Editing a minibinder against a CENP-V/GFA domain-containing protein

The target is a CENP-V/GFA domain-containing protein from Alphaproteobacteria.

Target sequence: MSDQKIKTGKCACGAVSFKVKAPDTYGACHCKMCRQWCGGLWMGVVCDEIIELNGPVQEWESSKIASRGFCAECGSSVWHKPKQSSNFTFGQGLFDDQQGWTLTREICADDQPDHYALADKGQKAFTGWGTLMAVITGRLPK

Starting binder sequence: GLSSKERFELLLSKGKNGRLSSENFIKILDVLEEYAKKHGISSDVIEDIEDFIEDLKERPVDVPVETILYMMEEKKNSPYPINLDD

The predicted pose of the binder on its target:
Amino acid sequence: MSDQKIKTGKCACGAVSFKVKAPDTYGACHCKMCRQWCGGLWMGVVCDEIIELNGPVQEWESSKIASRGFCAECGSSVWHKPKQSSNFTFGQGLFDDQQGWTLTREICADDQPDHYALADKGQKAFTGWGTLMAVITGRLPK
Amino acid sequence: GLSSKERFELLLSKGKNGRLSSENFIKILDVLEEYAKKHGISSDVIEDIEDFIEDLKERPVDVPVETILYMMEEKKNSPYPINLDD
Repeated sequence: MSDQKIKTGKCACGAVSFKVKAPDTYGACHCKMCRQWCGGLWMGVVCDEIIELNGPVQEWESSKIASRGFCAECGSSVWHKPKQSSNFTFGQGLFDDQQGWTLTREICADDQPDHYALADKGQKAFTGWGTLMAVITGRLPK
Repeated sequence: GLSSKERFELLLSKGKNGRLSSENFIKILDVLEEYAKKHGISSDVIEDIEDFIEDLKERPVDVPVETILYMMEEKKNSPYPINLDD
């Protein structure tokens, strides 16, 4: 049963802050752009609603189908937004309360480099094809 | 009969106002799945296509034609390309 709870977070310098409705679940994306963008594994929370978003978020159209938001002051990666979805995905590490989260999915799993792996906790893996089909139709896996 | 590429292009041409119906997008996904099976593409890709087709049947959505074209172009250089050019 998915509970939509109010959650808060901020970027590394604190200039960007947010309040969202979101589940306790997150995914990890292995694609090259996500790895380049955040310097590691992008762990994202698909949020049901942005209640508040304050501070200097700068937007970058990272592809024809999605944009990314980052803090203009510290560079923290804040959100990813497919154009076809109403949902923003916020970086899991930005959330104030780091307890109670569940990794449910790995995205672009066939793009994963061979030098790391996430522990198997029963999460579902999707190929880059599966991921891209979901993105272009607005069906972000939660 | 029509080649996979010709079938893909015909189905895309059924878009209206730059958007393709869920029904016609499902037919495009069938073309991609057939290609993947014929050319021995990863079973994980085939399963993702099949799962996605079932999701679209339950929750239809129109898709911008330009995003379908972006998907095909982006995936030409992937580990499991589906390249309909002969």

Every structure and outcome here is a computed prediction, and none is a laboratory measurement.

What does the first step, p.Val61Arg, do in the binder loop after helix 3? It scores below the starting design, which remains the current lead. Valine rests against target Thr137. Arginine adds hydrogen bonds to that threonine but brings its positive charge near target Arg139, which loses its hydrogen bond with the backbone of binder Arg59. Repulsion plausibly outweighs the new bonds.

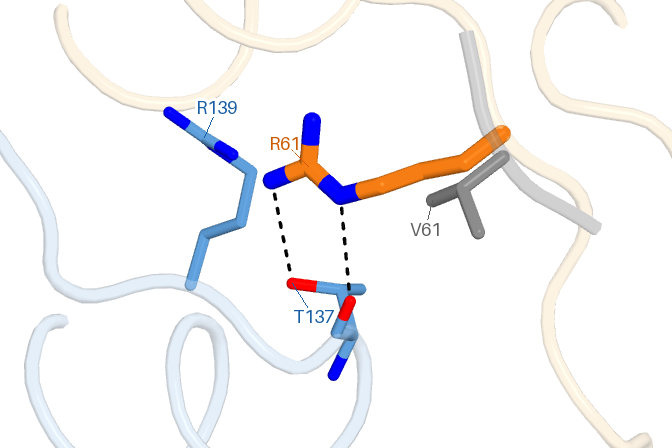
The p.Val61Arg edit is shown with the old side chain in gray, the new one in orange, and target Thr137 and Arg139 in blue. Throughout, dashed lines are the polar contacts of just the one model drawn; the discussion ignores those that don't recur across predictions.

How does p.Val63Lys + p.Ile68Leu, in that loop and helix 4, fare? The pair is computed to be strongly unfavorable. Binder Val63 originally lies against target Ile136, which binder Ile68 only grazes. The variant cannot be placed reliably on the target, so its contacts are unknown, though lysine seems a poor partner for a hydrophobic isoleucine.

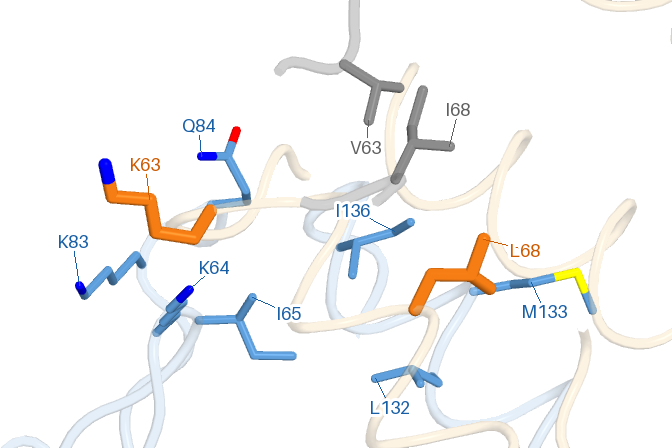
The p.Val63Lys + p.Ile68Leu variant is overlaid on the earlier pose, near target Ile65, Gln84 and Ile136.

What follows from p.Asp44Ala + p.Phe52Ser + p.Pro81Gly? This step is predicted to impair binding severely, and no dependable complex emerges. In binder helix 3, the original Phe52 covers target Met133, Ala134, Thr137 and Arg139, while binder Asp44 only brushes target Thr127. Binder loop residue Pro81 has no consistent partner. Lost packing may contribute, but the edits cannot be judged separately.

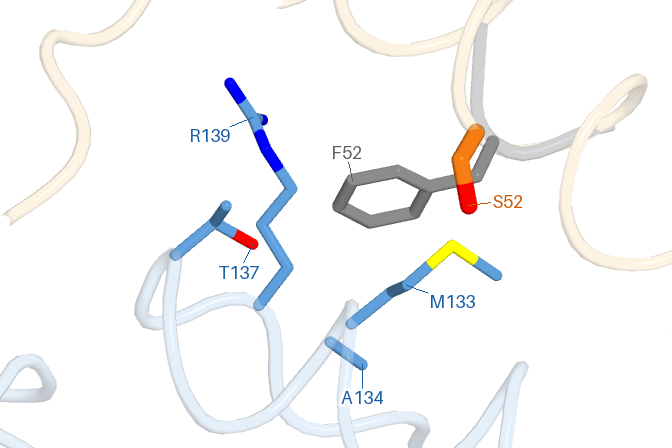
The p.Phe52Ser edit is overlaid on the earlier pose, beside target Met133, Ala134, Thr137 and Arg139.

How does p.Leu32Phe in helix 2 compare? It scores below the current lead. Leucine hardly reaches target Trp129, whereas phenylalanine lies against it. Meanwhile binder Met72 loses that tryptophan and binder Met71 loses target Met133, suggesting that the ring gains its contact by displacing others.

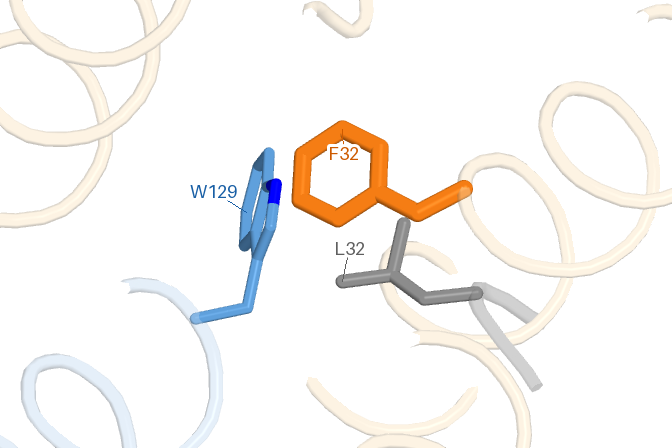
The p.Leu32Phe edit appears beside target Trp129.

What comes of p.Ser43Glu + p.Ile49Phe + p.Arg59Asp? The combination is predicted to improve binding and becomes the current lead. In binder helix 3, Ile49 touches target Met133, while Phe49 reaches target Trp129 too, covering more hydrophobic surface. In the binder loop, Asp59 keeps the backbone hydrogen bond to target Arg139 and replaces a like charge with an opposite one. Binder position 43, also in helix 3, has no lasting contact before or after. Packing and charge may both help, though neither is tested alone.

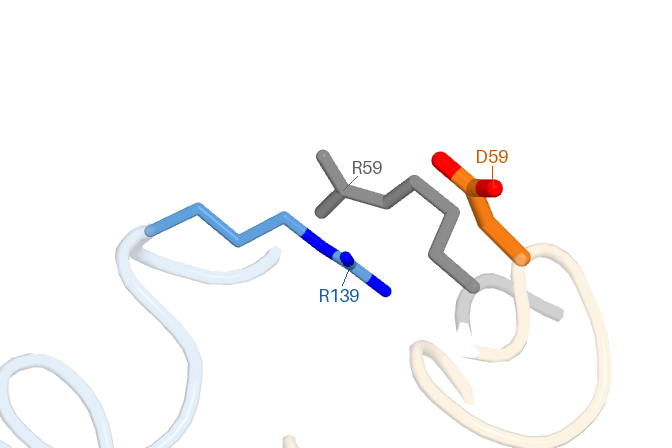
The p.Arg59Asp edit appears beside target Arg139.

What is the effect of p.Asp48Leu in helix 3? It is expected to reduce affinity sharply and is dropped. Aspartate hydrogen-bonds to both the backbone and side chain of target Thr127, while touching target Phe126 and Gly130. Leucine's side chain cannot make those bonds, and the variant has no reliable placement, suggesting that a polar anchor is gone.

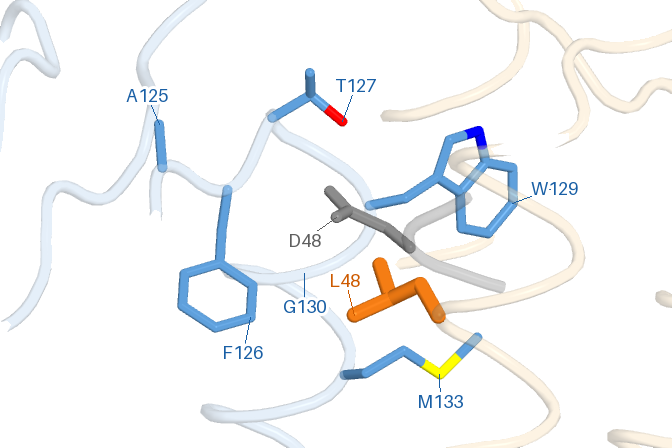
The p.Asp48Leu edit is shown with target Phe126, Thr127 and Gly130.

Where does p.Phe25Trp + p.Phe52Ala, in helices 2 and 3, leave the design? It scores below the current lead. Binder Phe25 touches target Ile136 and Thr137, but tryptophan keeps only Ile136. Binder Phe52 now spans target Gly130, Met133, Ala134, Leu140 and Pro141, of which alanine keeps only Met133. Binder Asp51 also loses its salt bridge to target Lys124. Thinner packing at either edited site could contribute, but the step does not separate them.

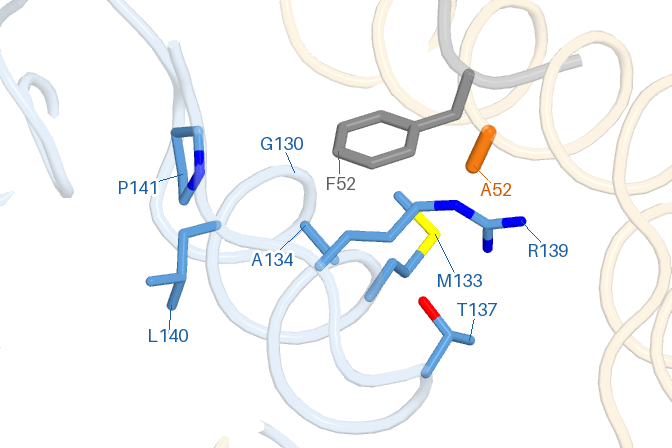
The p.Phe52Ala edit is drawn with target Gly130, Met133, Ala134, Leu140 and Pro141.

What happens with p.Lys75Arg in helix 4? The edit is computed to be favorable and joins the current lead. Arginine keeps lysine's contacts with target Trp129 and Leu132 and adds target Gly128, while binder Glu74 settles against the same leucine. Since the charge is unchanged, the benefit probably comes from arginine's longer reach and broad, flat tip.

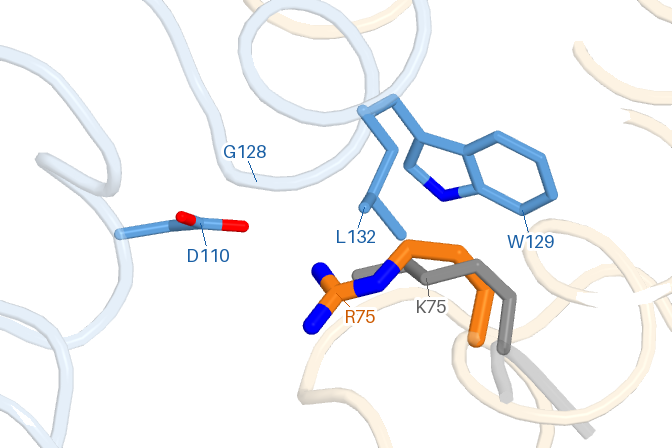
The p.Lys75Arg edit is shown with target Asp110, Gly128, Trp129 and Leu132.

How does the design respond to p.Phe49Val + p.Tyr70Phe + p.Arg75Gln? Together they are predicted to impair binding, so none is kept. Binder Val49 retains target Met133 but loses Trp129, and binder Gln75 retains target Trp129 but loses Gly128 and Leu132. Position 70, in binder helix 4, keeps target Ile65 and trades Leu132 for Lys64. Reduced coverage of the target helix is a likely cause, with no single edit isolated.

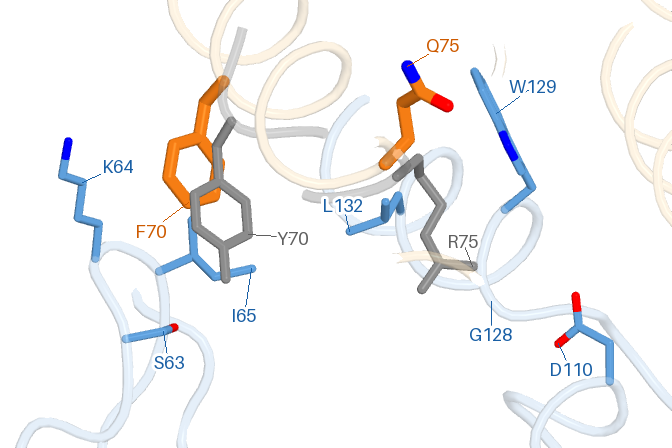
The p.Tyr70Phe + p.Arg75Gln edits appear with target Lys64, Ile65, Gly128, Trp129 and Leu132.

What does p.Leu29Ile + p.Asp48Leu bring? This step scores far below the current lead. Position 29, in binder helix 2, touches target Met133 with either side chain. Binder Leu48 lies against target Trp129 and Gly130 but lacks aspartate's hydrogen bonds to target Thr127 and the Gly130 backbone. Given its earlier result alone, p.Asp48Leu is the likelier cause.

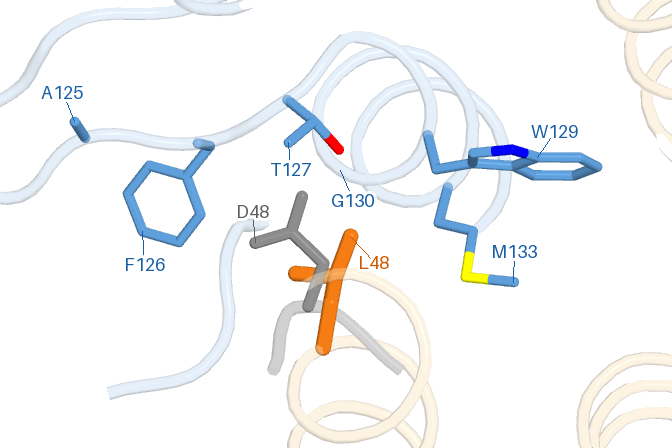
The p.Asp48Leu edit is drawn with target Thr127, Trp129 and Gly130.

How does p.Tyr70Glu in helix 4 turn out? It is computed to be highly unfavorable. Tyrosine lies across target Ile65 and Leu132, whereas glutamate touches only the isoleucine. These hydrophobic side chains probably suit an aromatic ring much better than a carboxylate, which is costly to shield from water.

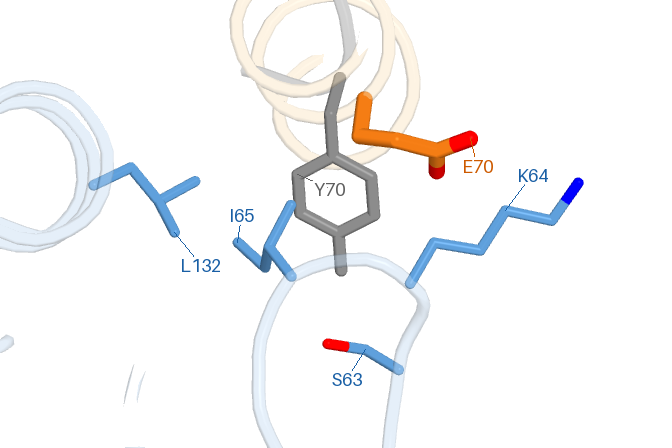
The p.Tyr70Glu edit appears with target Ser63, Lys64, Ile65 and Leu132.

What results from p.Asp48Asn + p.Phe49Pro + p.Asp59Thr? The step is expected to reduce affinity greatly, and the variant's position on the target is uncertain. It alters, in order, the binder residues that hydrogen-bond to target Thr127, cover target Trp129 and Met133, and form a salt bridge with target Arg139. Proline may also distort binder helix 3. Any of these changes could contribute.

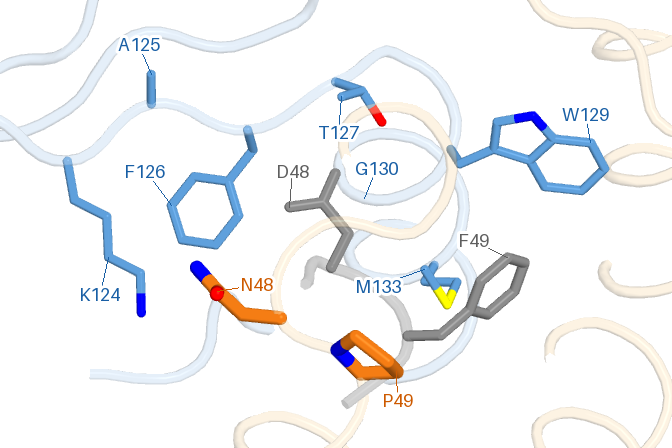
The p.Asp48Asn + p.Phe49Pro edits are overlaid on the earlier pose, near target Thr127, Trp129, Gly130 and Met133.

What does p.Asp48Leu do alone, now that the binder carries Arg75? It again scores far below the current lead. Leucine meets target Trp129 and Gly130, but aspartate's hydrogen bonds vanish and binder Val45 loses target Thr127. A new salt bridge between binder Arg75 and target Asp110 apparently cannot compensate. This site seems to need a hydrogen-bond acceptor.

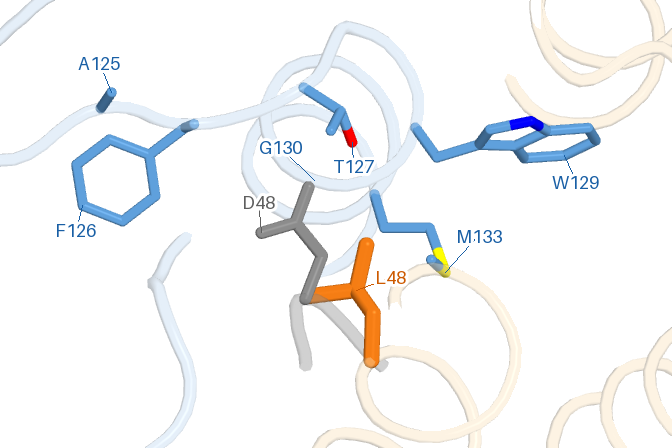
The p.Asp48Leu edit is seen among target Phe126, Thr127, Trp129 and Gly130.

How does p.Val45Leu in helix 3 fare? It scores about level with the current lead and is not adopted. Valine touches target Thr127 and Trp129. Leucine keeps only the tryptophan, while binder Tyr80 picks up the threonine and binder Arg75 pairs with target Asp110. The gains and losses appear to balance.

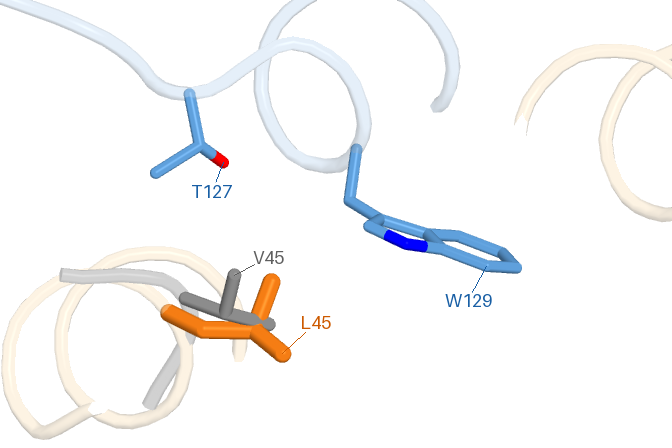
The p.Val45Leu edit is shown with target Thr127 and Trp129.

What happens with p.Leu32Ile + p.Phe52Lys + p.Arg75Lys, in helices 2, 3 and 4? This step is computed to be strongly unfavorable and yields no trustworthy arrangement of the complex. Binder Leu32 has no regular partner on the target. Binder Lys52 puts a charge where phenylalanine meets a largely nonpolar patch, including target Met133, Leu140 and Pro141. Restoring binder Lys75 undoes the favorable edit that reached target Gly128. Both lysines may contribute, but their shares are unknown.

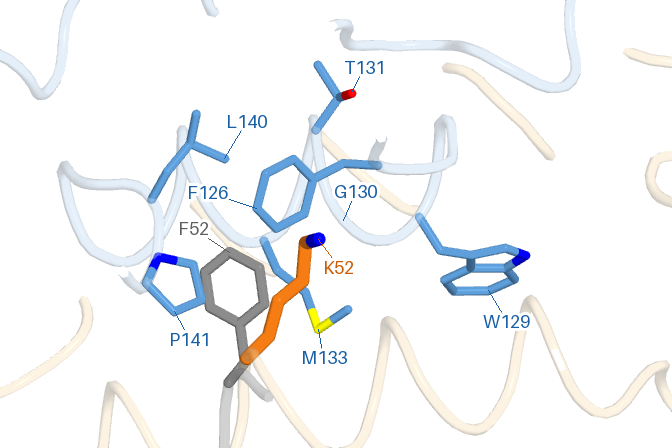
The p.Phe52Lys edit is overlaid on the earlier pose, near target Gly130, Met133, Leu140 and Pro141.

What comes of p.Thr67Trp in helix 4? Predicted binding is essentially unchanged, and threonine stays. Threonine touches target Ile136. Tryptophan also reaches target Lys64, Ile65, Lys83 and Gln84 and hydrogen-bonds to the Lys64 backbone, although binder Pro64 loses target Gln84. The contacts do not explain why this wider coverage brings no benefit.

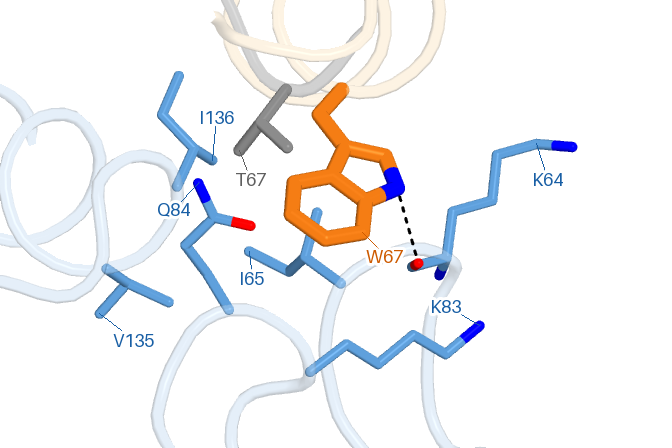
The p.Thr67Trp edit appears with target Lys64, Ile65, Lys83, Gln84 and Ile136.

What is the effect of p.Phe52Thr + p.Tyr80Asn? The pair is expected to enhance affinity and is carried into the current lead. In the binder loop after helix 4, Tyr80 rests on target Asp110. Asparagine hydrogen-bonds to it instead and keeps the backbone bond to target Trp129, while binder Pro79 gains contact with target Asp111. Binder Thr52 retains only target Met133 from phenylalanine's broad footprint. The new loop contacts may outweigh that loss, but neither edit is isolated. In this setting, at least, position 52 can do without a ring.

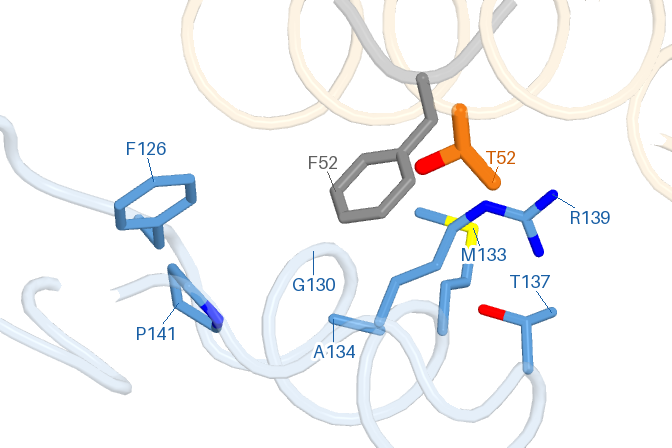
The p.Phe52Thr edit is drawn with target Gly130, Met133, Ala134 and Pro141.

How does p.Val63Lys behave on its own, in the loop before helix 4? It is predicted to impair binding severely. Valine lies against target Ile136. Lysine keeps that contact, reaches target Thr137 and hydrogen-bonds to target Gln84 and the Ile136 backbone. However, binder Val61 loses target Thr137 and binder Pro64 loses target Gln84. The long, charged side chain probably unsettles the loop's packing at a cost the new bonds cannot repay.

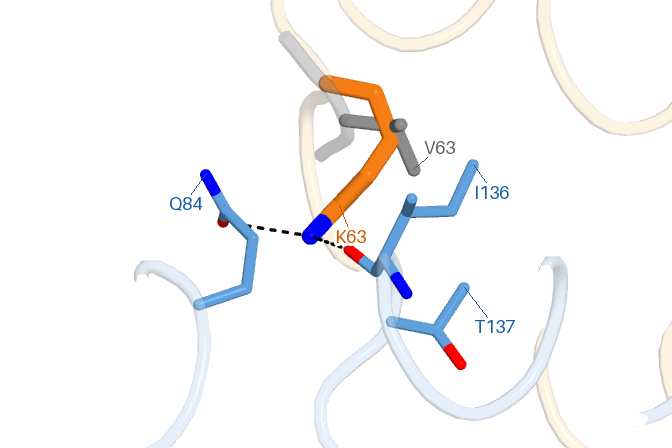
The p.Val63Lys edit is shown with target Gln84, Ile136 and Thr137.

Where does p.Phe25Leu + p.Phe49Gly + p.Pro64Asp leave the design? It scores far below the current lead. Binder Leu25 keeps target Ile136 but loses Thr137. Binder Gly49 gives up target Trp129 and scarcely reaches Met133, and binder loop residue Asp64 only grazes target Gln84, on which proline rests. Binder Asp48 also loses its hydrogen bonds to target Thr127. Glycine may both leave a gap and loosen helix 3 beside that anchor, though the step cannot assign blame to one edit.

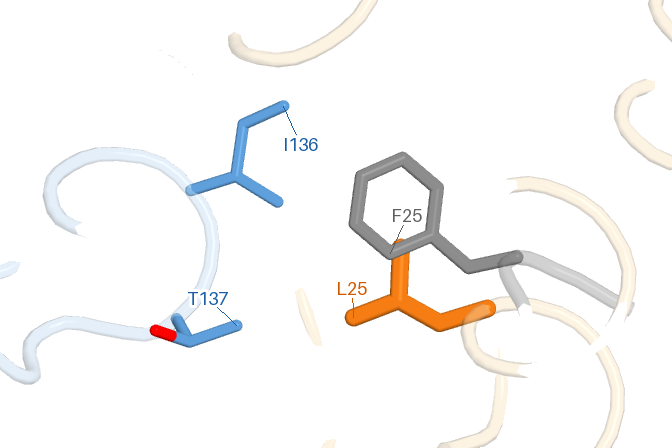
The p.Phe25Leu edit appears beside target Ile136 and Thr137.

The best design overall carries p.Ser43Glu + p.Ile49Phe + p.Phe52Thr + p.Arg59Asp + p.Lys75Arg + p.Tyr80Asn. It scores far above the starting design, and its interface is predicted with confidence.

Final binder sequence: GLSSKERFELLLSKGKNGRLSSENFIKILDVLEEYAKKHGISEDVIEDFEDTIEDLKEDPVDVPVETILYMMEERKNSPNPINLDD

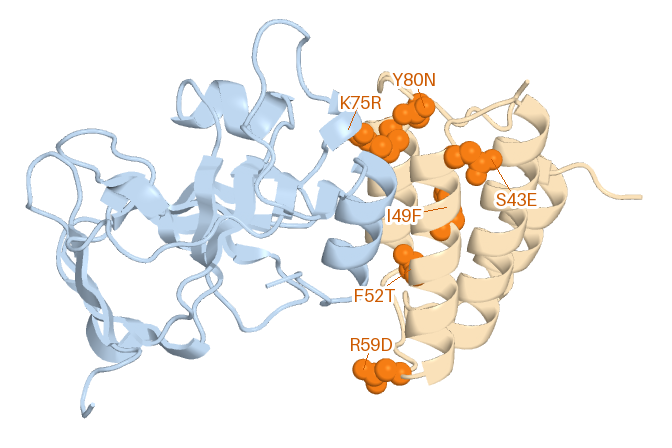
The whole final complex shows the target in pale blue, the binder in pale orange, and the side chains that differ from the start as orange spheres.

For this target, the predictions favor a hydrophobic face laid over target Trp129, Leu132, Met133 and Ile136, with polar contacts around it. On the binder, that means aromatic rings at positions 25, 49 and 70, a compact nonpolar residue at 63, and arginine at 75, the only gain shown by a single edit. The clearest polar preference is for binder Asp48, hydrogen-bonded to target Thr127. The favored design also sets binder Asp59 opposite target Arg139, binder Asn80 opposite target Asp110 and binder Thr52 against target Met133, although each arrives alongside other edits.

The predictions disfavor leucine at binder position 48, lysine at 63 or glutamate at 70 against nonpolar target side chains, and added positive charge near target Arg139. Variants with a smaller or helix-breaking residue in place of binder Phe49 also score lower, though always with other changes. Extra bulk brings no computed benefit at binder positions 45 and 67 and is unfavorable at 32, so a new contact seems most useful when it leaves the existing ones in place.